# Fitting a nanobody to a halobacterial dihydrofolate reductase

How does a binder grip a site made largely of loops, where acidic side chains and exposed backbone lie beside nonpolar patches on neighbouring helices? Polar groups that lose their water need new partners, while nonpolar surfaces need a close fit. This is the problem that dihydrofolate reductase from Halobacteria poses for a nanobody.

Target sequence: MAGDSASSMEIALIAAVAENRVIGDDGGMPWHYPADLAHFKETTMGHPVIMGRVTYESIAGQLGGPLPGRTNVVVTRSGVDAPDEVVQVGSVDAAVEAAAEVAAETGAETAFVAGGATVYEAFLDRADRLVLTEVPGEPEGDTRFPERDPAAWTEVEREREGELSFVTYERR

Starting nanobody: QLQLVESGGGLVQAGGSLRLSCTASGSYGYMGWFRQGPGKEREFVAVITGSGRNTYYVDSVKGRFTISRDNAKNTLYLQMNSLKSEDTAVYYCAALSQFDPDARYWGKGTRVTVSS

Predicted starting complex, target first:
């Protein structure tokens, strides 16, 4: 029963995505939507959050440390300069295992994947849900959310807030 | 600790121009300008990415204001053209986070007054 509970942890990708699929530029996002920042924080709080090295370094540079209140799981082969509470792993499988251990300890049922593009690509086939913010416009950017088969995903929730739509997809 | 110092505010006639500067104590990625008019809440004006490649503006200033930066000098700029009385405010330089809405660092502000 305990093993079944740990193995039932869901994986969700969380991202803000422009109309041209841009998710970032120069280590940041080329937009300013406080509602999306709040949505990200509220959605991920208390959950393990899986990310790549560049995403972690962007967070640390802007916050002075890891995402507070969430176990940061960083996928990197070369390591990052981070406090001891940041979990560093060398593979996707190790990231899932680390997130599952944290989820079991905390009662969280979801591990969130917060990018960047390479990490989204690596986790897409494993994801149970996509938690996306639809950002208007086609900004220039150097990173994009991976293409996906729309037939593989069912929209289960949509909420508009100003110019944004918060949309949840589940794997069919 | 991050230090941000704004300058360039003053009195200007409607239709005129003014350039604000903000000198940062170090290198910061995501930065912007905010303003607070009399009796109003602080509101977003413009933001710029670390490289300066991407900018984003509130609708009321698009086409009139230009945000830019000189990373060699750790300095952020706001060029304000075609000024209107509603642009009267204290303008604040900010170092921002795209991951936590509460993680923001502010300068002390520079006053801009637009007279008719």
């Amino acid at each position: 029963m305990a093993g079944d509970s740990a193995s039932s942890m869901e994986i969700a990708l969380i991202a803000a995505v422009a109309e041209n699929r841009v998710i970032g530029d120069d280590g940041g996002m080329p937009w300013h939507y406080p509602a999306d920042l709040a949505h990200f924080k509220e959605t991920t709080m208390g959950h393990p959050v899986i990310m790549g090295r560049v995403t972690y370094e962007s967070i640390a540079g802007q916050l002075g440390g890891p995402l507070p209140g969430r176990t940061n799981v960083v996928v990197t082969r070369s390591g990052v300069d981070a406090p001891d509470e940041v979990v560093q792993v060398g593979s996707v499988d190790a990231a899932v295992e680390a997130a599952a251990e944290v989820a079991a300890e905390t009662g969280a049922e979801t591990a969130f994947v917060a990018g960047g593009a390479t990490v989204y690509e690596a986790f897409l086939d494993r994801a149970d849900r996509l938690v996306l913010t639809e950002v208007p416009g086609e900004p220039e950017g150097d990173t994009r959310f991976p293409e996906r088969d729309p037939a593989a995903w069912t929209e289960v929730e949509r909420e508009r807030e100003g110019e944004l739509s918060f949309v949840t997809y589940e794997r069919r | 600790q991050l230090q941000l110092v704004e300058s360039g505010g003053g009195l200007v006639q409607a239709g005129g121009s003014l350039r604000l500067s903000c000198t940062a104590s170090g290198s910061y990625g995501y930065m912007g300008w905010f303003r607070q008019g009399p009796g109003k809440e602080r509101e977003f004006v413009a933001v710029i990415t670390g490289s300066g490649r991407n900018t984003y503006y509130v609708d009321s200033v698009k086409g009139r204001f230009t945000i830019s930066r000189d990373n060699a000098k750790n300095t952020l700029y706001l060029q304000m053209n075609s000024l209107k009385s509603e642009d009267t405010a204290v303008y604040y330089c900010a170092a921002l986070s795209q991951f936590d809405p509460d993680a923001r660092y502010w300068g002390k502000g520079t006053r801009v007054t637009v007279s008719s």

All structures and binding outcomes here are computed, not measured. Residues are numbered sequentially along each chain, without an antibody numbering scheme. Each round edits the baseline, the best nanobody so far.

## Round 1: L96->Y

Binder L96, in the CDR3 loop, only grazes target H32 and Q62. What does a tyrosine do here?

Prediction: The edit underperforms in silico, and L96 stays. No reliable bound structure emerges, so contacts cannot show whether the ring or its hydroxyl is responsible.

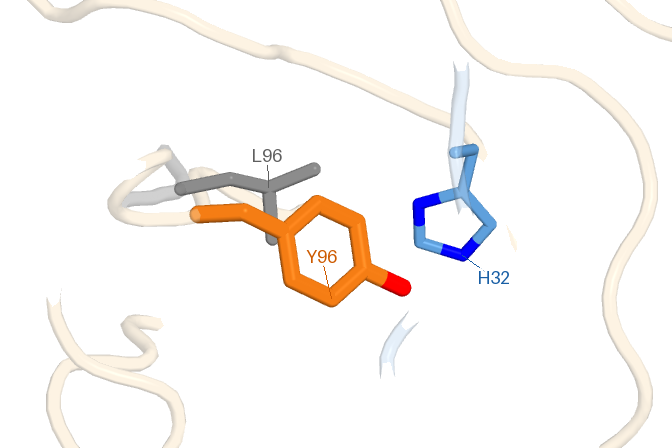
L96->Y beside target H32, with the old side chain gray, the new one orange and target residues blue. Each close-up shows one of several predicted models, with close polar atoms joined by dashes; the text follows the consensus of the predictions, so the two can differ.

## Round 2: R53->A and S97->A

Binder R53, in CDR2, forms salt bridges with target D25 and D142, while binder S97 brushes target L37, Q62 and L63. What happens when both become alanine?

Prediction: Predicted affinity falls steeply, and neither edit is kept. The nanobody cannot be placed with confidence. Losing a positive charge beside acidic residues is a plausible cause, but the paired edits cannot be separated.

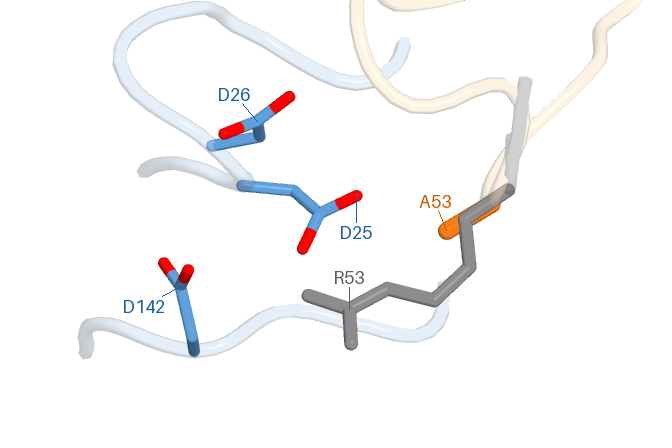
R53->A with target D25, D26 and D142.

## Round 3: F99->M

Binder F99, in CDR3, rests against S58, I59 and Q62 on a target helix. How does methionine compare?

Prediction: The edit is predicted to impair binding, so F99 remains. The modelled placement is uncertain, but a flexible chain may fill this space less well than a flat ring.

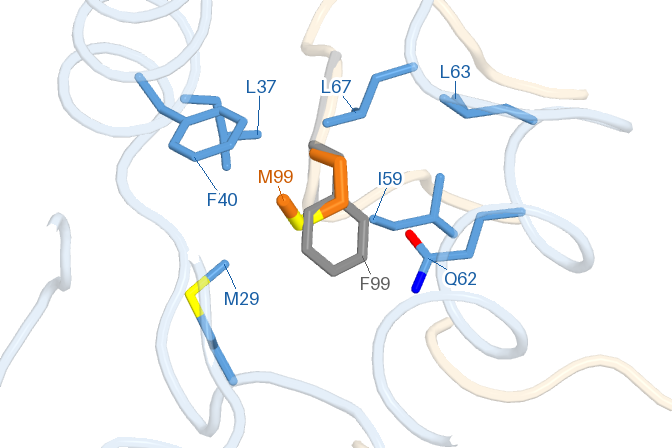
F99->M among target M29, L37, F40, I59, Q62, L63 and L67.

## Round 4: Y30->N and R104->Q

Binder Y30, in CDR1, hydrogen-bonds to the backbone of target W31. Binder R104, late in CDR3, has no lasting target contact. What follows when both become amides?

Prediction: The pair outperforms the baseline in silico and is carried forward. Binder N30 hydrogen-bonds to the backbone of target M29 and W31, and binder Q104 lightly touches target H32 and L37. Binder L96 now packs against target H32, and binder P101 against target K41. A shorter residue at 30 may let the surfaces settle closer, though this round alone cannot credit either edit.

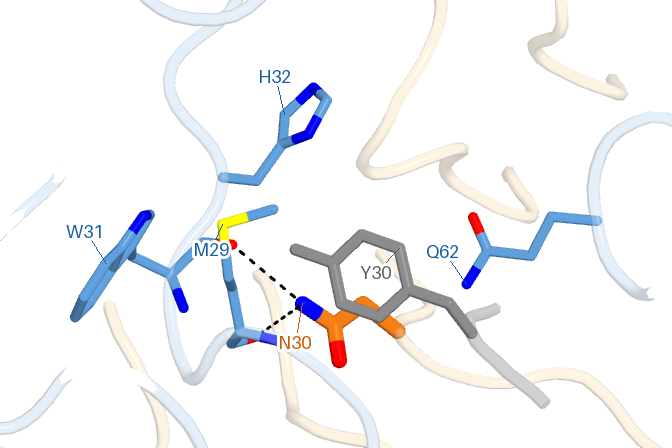
Y30->N with target M29, W31, H32 and Q62.

## Round 5: D102->E

Binder D102, in CDR3, forms a salt bridge with target K41. What does lengthening the acid do?

Prediction: Predicted affinity is about the same, and D102 stays. Glutamate keeps the bridge, and binder Q98 gains a hydrogen bond to the backbone of target W31. The flexible lysine probably accommodates either length.

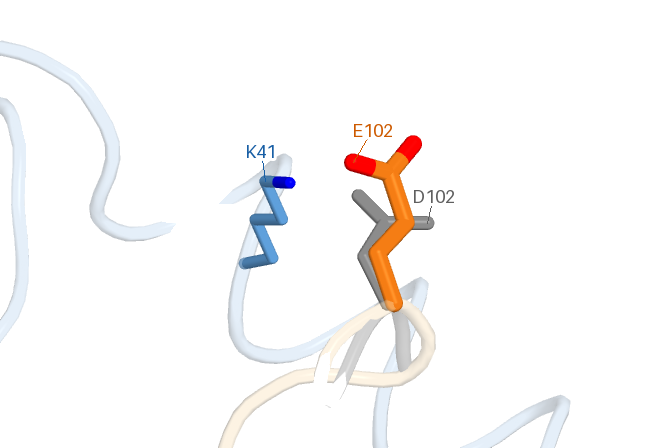
D102->E beside target K41.

## Round 6: Y56->L

Binder Y56, at the edge of CDR2, hydrogen-bonds to the backbone of target P30. How does leucine fare?

Prediction: The two perform similarly in silico, so Y56 is retained. Leucine gives up the hydrogen bond and leans on target W31, which may compensate.

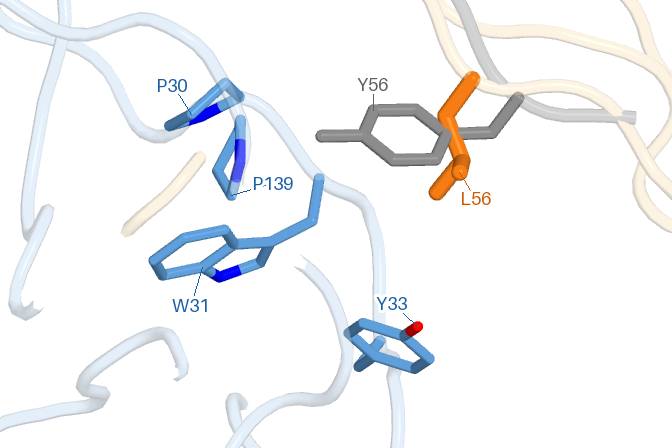
Y56->L with target P30, W31, Y33 and P139.

## Round 7: S51->K and D100->Y

Binder S51, in CDR2, hydrogen-bonds to target D25 and lies against target D26. Binder D100, in CDR3, contacts target L63. What do lysine and tyrosine bring?

Prediction: Together they are predicted to impair binding severely, and both are dropped. There is no dependable model of this complex. Either larger side chain might crowd the interface, so placing a positive charge near acids does not guarantee a gain.

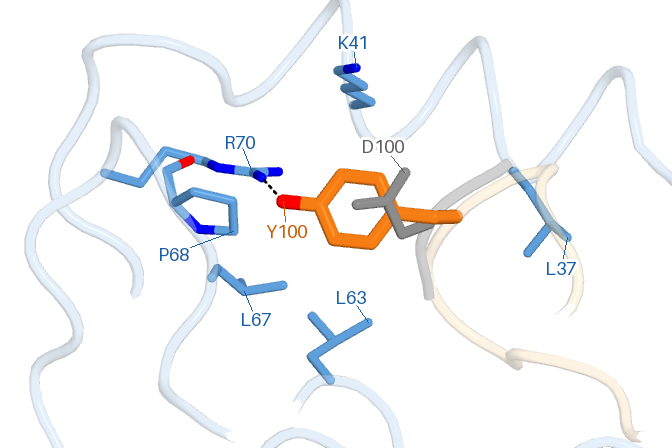
D100->Y with target L37, K41, L63, L67, P68 and R70.

## Round 8: L96->F

In the current baseline, binder L96 sits against target H32. What is the effect of phenylalanine?

Prediction: Predicted affinity rises, and F96 joins the baseline. It still meets target H32. Binder Y28 gains a hydrogen bond to the backbone of target Q62, and binder T49 reaches target W31. Meanwhile, binder N30, S51 and N54 lose contacts with target M29, D26 and E140, respectively.

A flat ring probably suits the histidine better than leucine does. Tyrosine's result in round 1 could reflect its hydroxyl or its different surroundings, since binder Y30 and R104 are still present there.

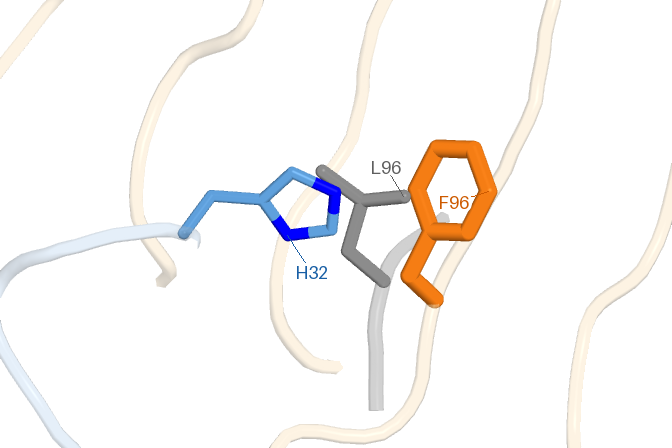
L96->F beside target H32.

## Round 9: D102->E

With F96 in place, binder D102 still pairs with target K41. How does glutamate behave in this setting?

Prediction: Computed binding is essentially unchanged, and D102 stays. The salt bridge persists, while binder N54 loses contact with target P139. Side-chain length again seems to matter little.

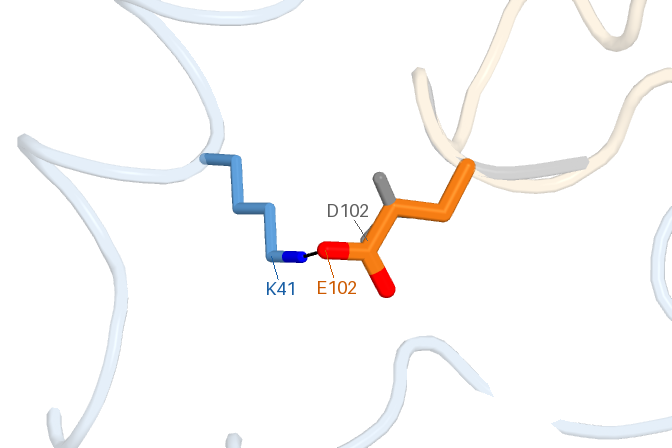
D102->E with target K41.

## Round 10: Q98->D

Binder Q98, in CDR3, packs against target G28 and M29 and hydrogen-bonds to the latter's backbone. It also bonds to target Q62 through both its backbone and its side chain. What does a shorter, charged residue do?

Prediction: The edit is predicted to improve binding and is adopted. Aspartate preserves these contacts and adds packing against target Q62, although binder Y28 loses its bond to that residue. The compact carboxylate may accept hydrogen bonds more strongly, with less flexibility to surrender on binding.

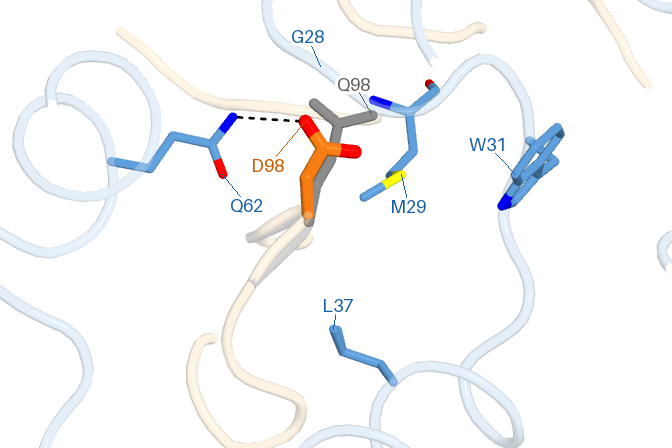
Q98->D with target G28, M29, W31, L37 and Q62.

## Round 11: Y56->G

Binder Y56 now both bonds to the backbone of target P30 and rests on target W31. What happens with glycine?

Prediction: The variant underperforms by a wide margin in silico and is discarded. Glycine makes no stable target contact, and binder V47 and N54 lose their packing against target H32 and P30, respectively. Since leucine is tolerated in round 6, lost bulk probably matters more than the lost hydrogen bond.

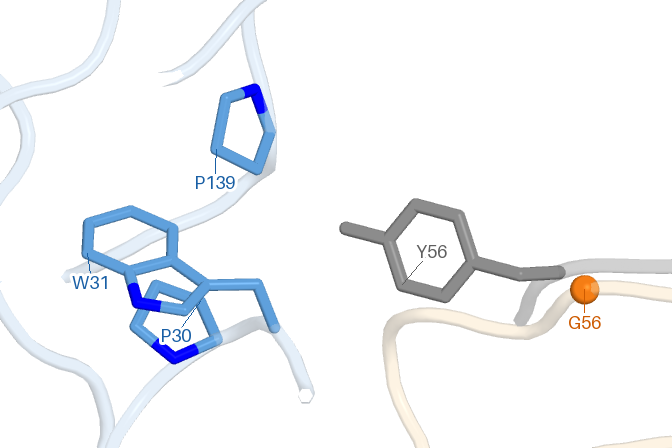
Y56->G with target P30, W31 and P139.

## Round 12: F96->N

Binder F96 lies against target H32. How does asparagine serve in its place?

Prediction: Predicted affinity falls sharply, so F96 stays. Asparagine still touches target H32, but binder T49 parts from target W31. A small polar amide probably cannot replace the ring's broad nonpolar surface, even with the same partner.

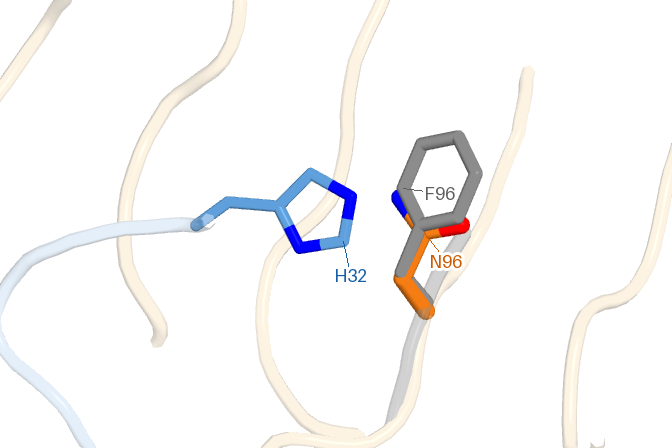
F96->N beside target H32.

## Round 13: N30->Y

Binder N30 hydrogen-bonds to the backbone of target W31. What does restoring the original tyrosine do?

Prediction: The reversal underperforms in silico, and N30 is kept. Tyrosine packs against target W31 and H32 but lacks the hydrogen bond. Binder R53 gains a salt bridge to target D142, yet binder V47, T49 and N54 lose packing against target H32, W31 and P30, respectively. The ring may hold its neighbours away from the loop. This supports a contribution from N30 in round 4, while that of Q104 remains unknown.

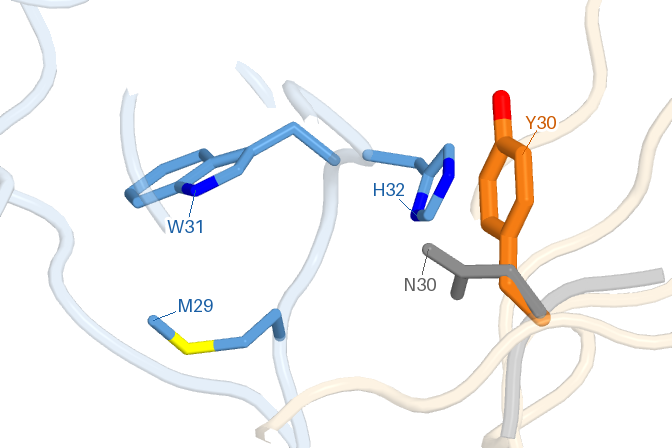
N30->Y with target M29, W31 and H32.

## Round 14: S27->G

Binder S27, in CDR1, has no persistent contact with the target. What comes of removing its side chain?

Prediction: Predicted affinity holds roughly level, and S27 stays. Glycine also finds no steady partner, though binder Y28 regains its bond to the backbone of target Q62. The position appears peripheral.

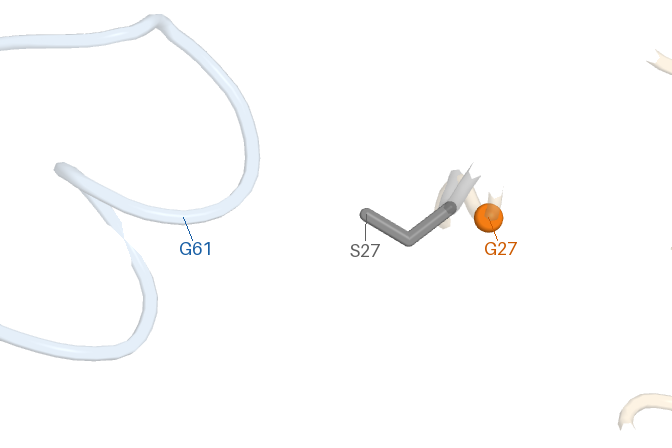
S27->G with target G61.

## Round 15: Y56->P

Binder Y56 still engages target W31 and the backbone of target P30. How does proline compare?

Prediction: The edit is predicted to impair binding greatly, and Y56 remains. Proline makes no lasting target contact, and binder T49 loses touch with target W31. Its ring probably lacks the reach of leucine or tyrosine, and it may distort the binder's backbone.

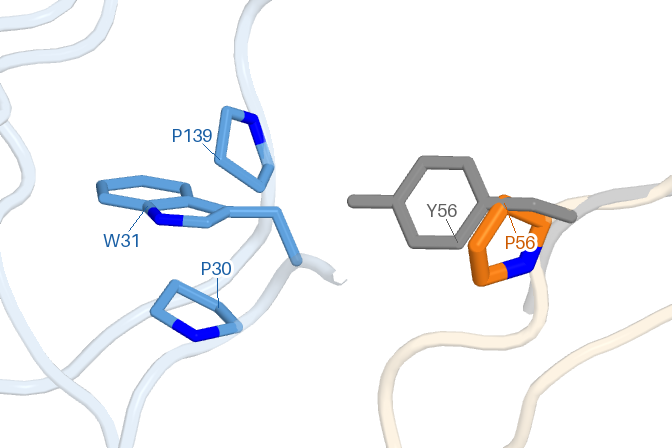
Y56->P with target P30, W31 and P139.

## Round 16: T49->M

Binder T49, in CDR2, nestles against target P30 and W31. What does the longer methionine do?

Prediction: Predicted affinity falls far below the baseline, which keeps T49. Methionine retains both contacts and adds target H32, while binder Y28 bonds to the backbone of target Q62. However, binder N30 loses its bond to target W31, and binder V47 loses target H32. The longer chain seems to displace useful neighbours.

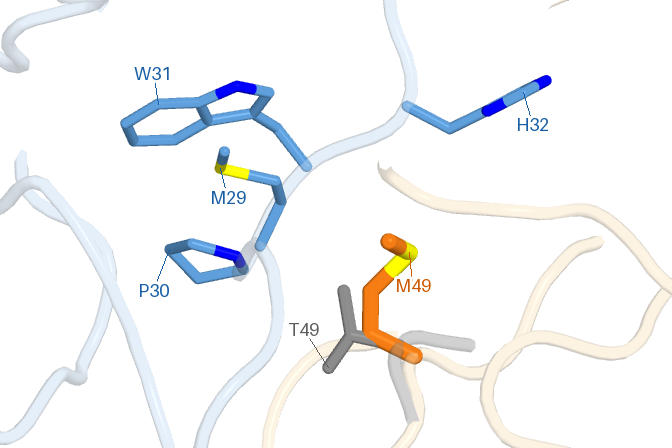
T49->M with target M29, P30, W31 and H32.

## The final design: Y30->N, L96->F, Q98->D and R104->Q

The best design is the baseline established in round 10. It far outperforms the starting nanobody in silico, and its interface is modelled with confidence.

Final nanobody: QLQLVESGGGLVQAGGSLRLSCTASGSYGNMGWFRQGPGKEREFVAVITGSGRNTYYVDSVKGRFTISRDNAKNTLYLQMNSLKSEDTAVYYCAAFSDFDPDAQYWGKGTRVTVSS

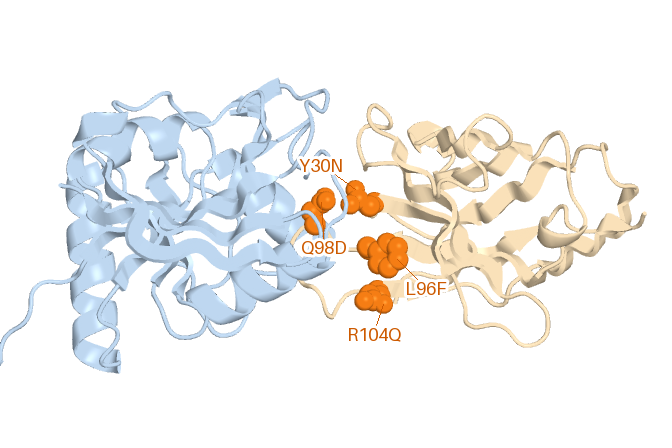
The final complex, with the target pale blue, the binder pale orange and side chains that differ from the start as orange spheres.

## What this target wants from a binder

Along the target loop from G28 to H32, the predictions favor compact hydrogen-bonding residues facing the backbone, namely binder N30 and D98. Around them, they favor phenylalanine at binder 96 against target H32, a small threonine at binder 49, and tyrosine or leucine at binder 56 to reach target W31.

On the target helices, the favored design sets binder F99 against target S58, I59 and Q62, and either acid at binder 102 can pair with target K41. Binder R53 bridges target D25 and E140. It seems worth keeping, as do binder S51, S97 and D100, though these four are changed only in pairs.

The predictions argue against extra bulk at binder 30 or 49, glycine or proline at 56, methionine at 99, and the polar replacements tried at 96. They favor side chains that fit their own patch while leaving their neighbours' hold on target P30, W31 and H32 intact.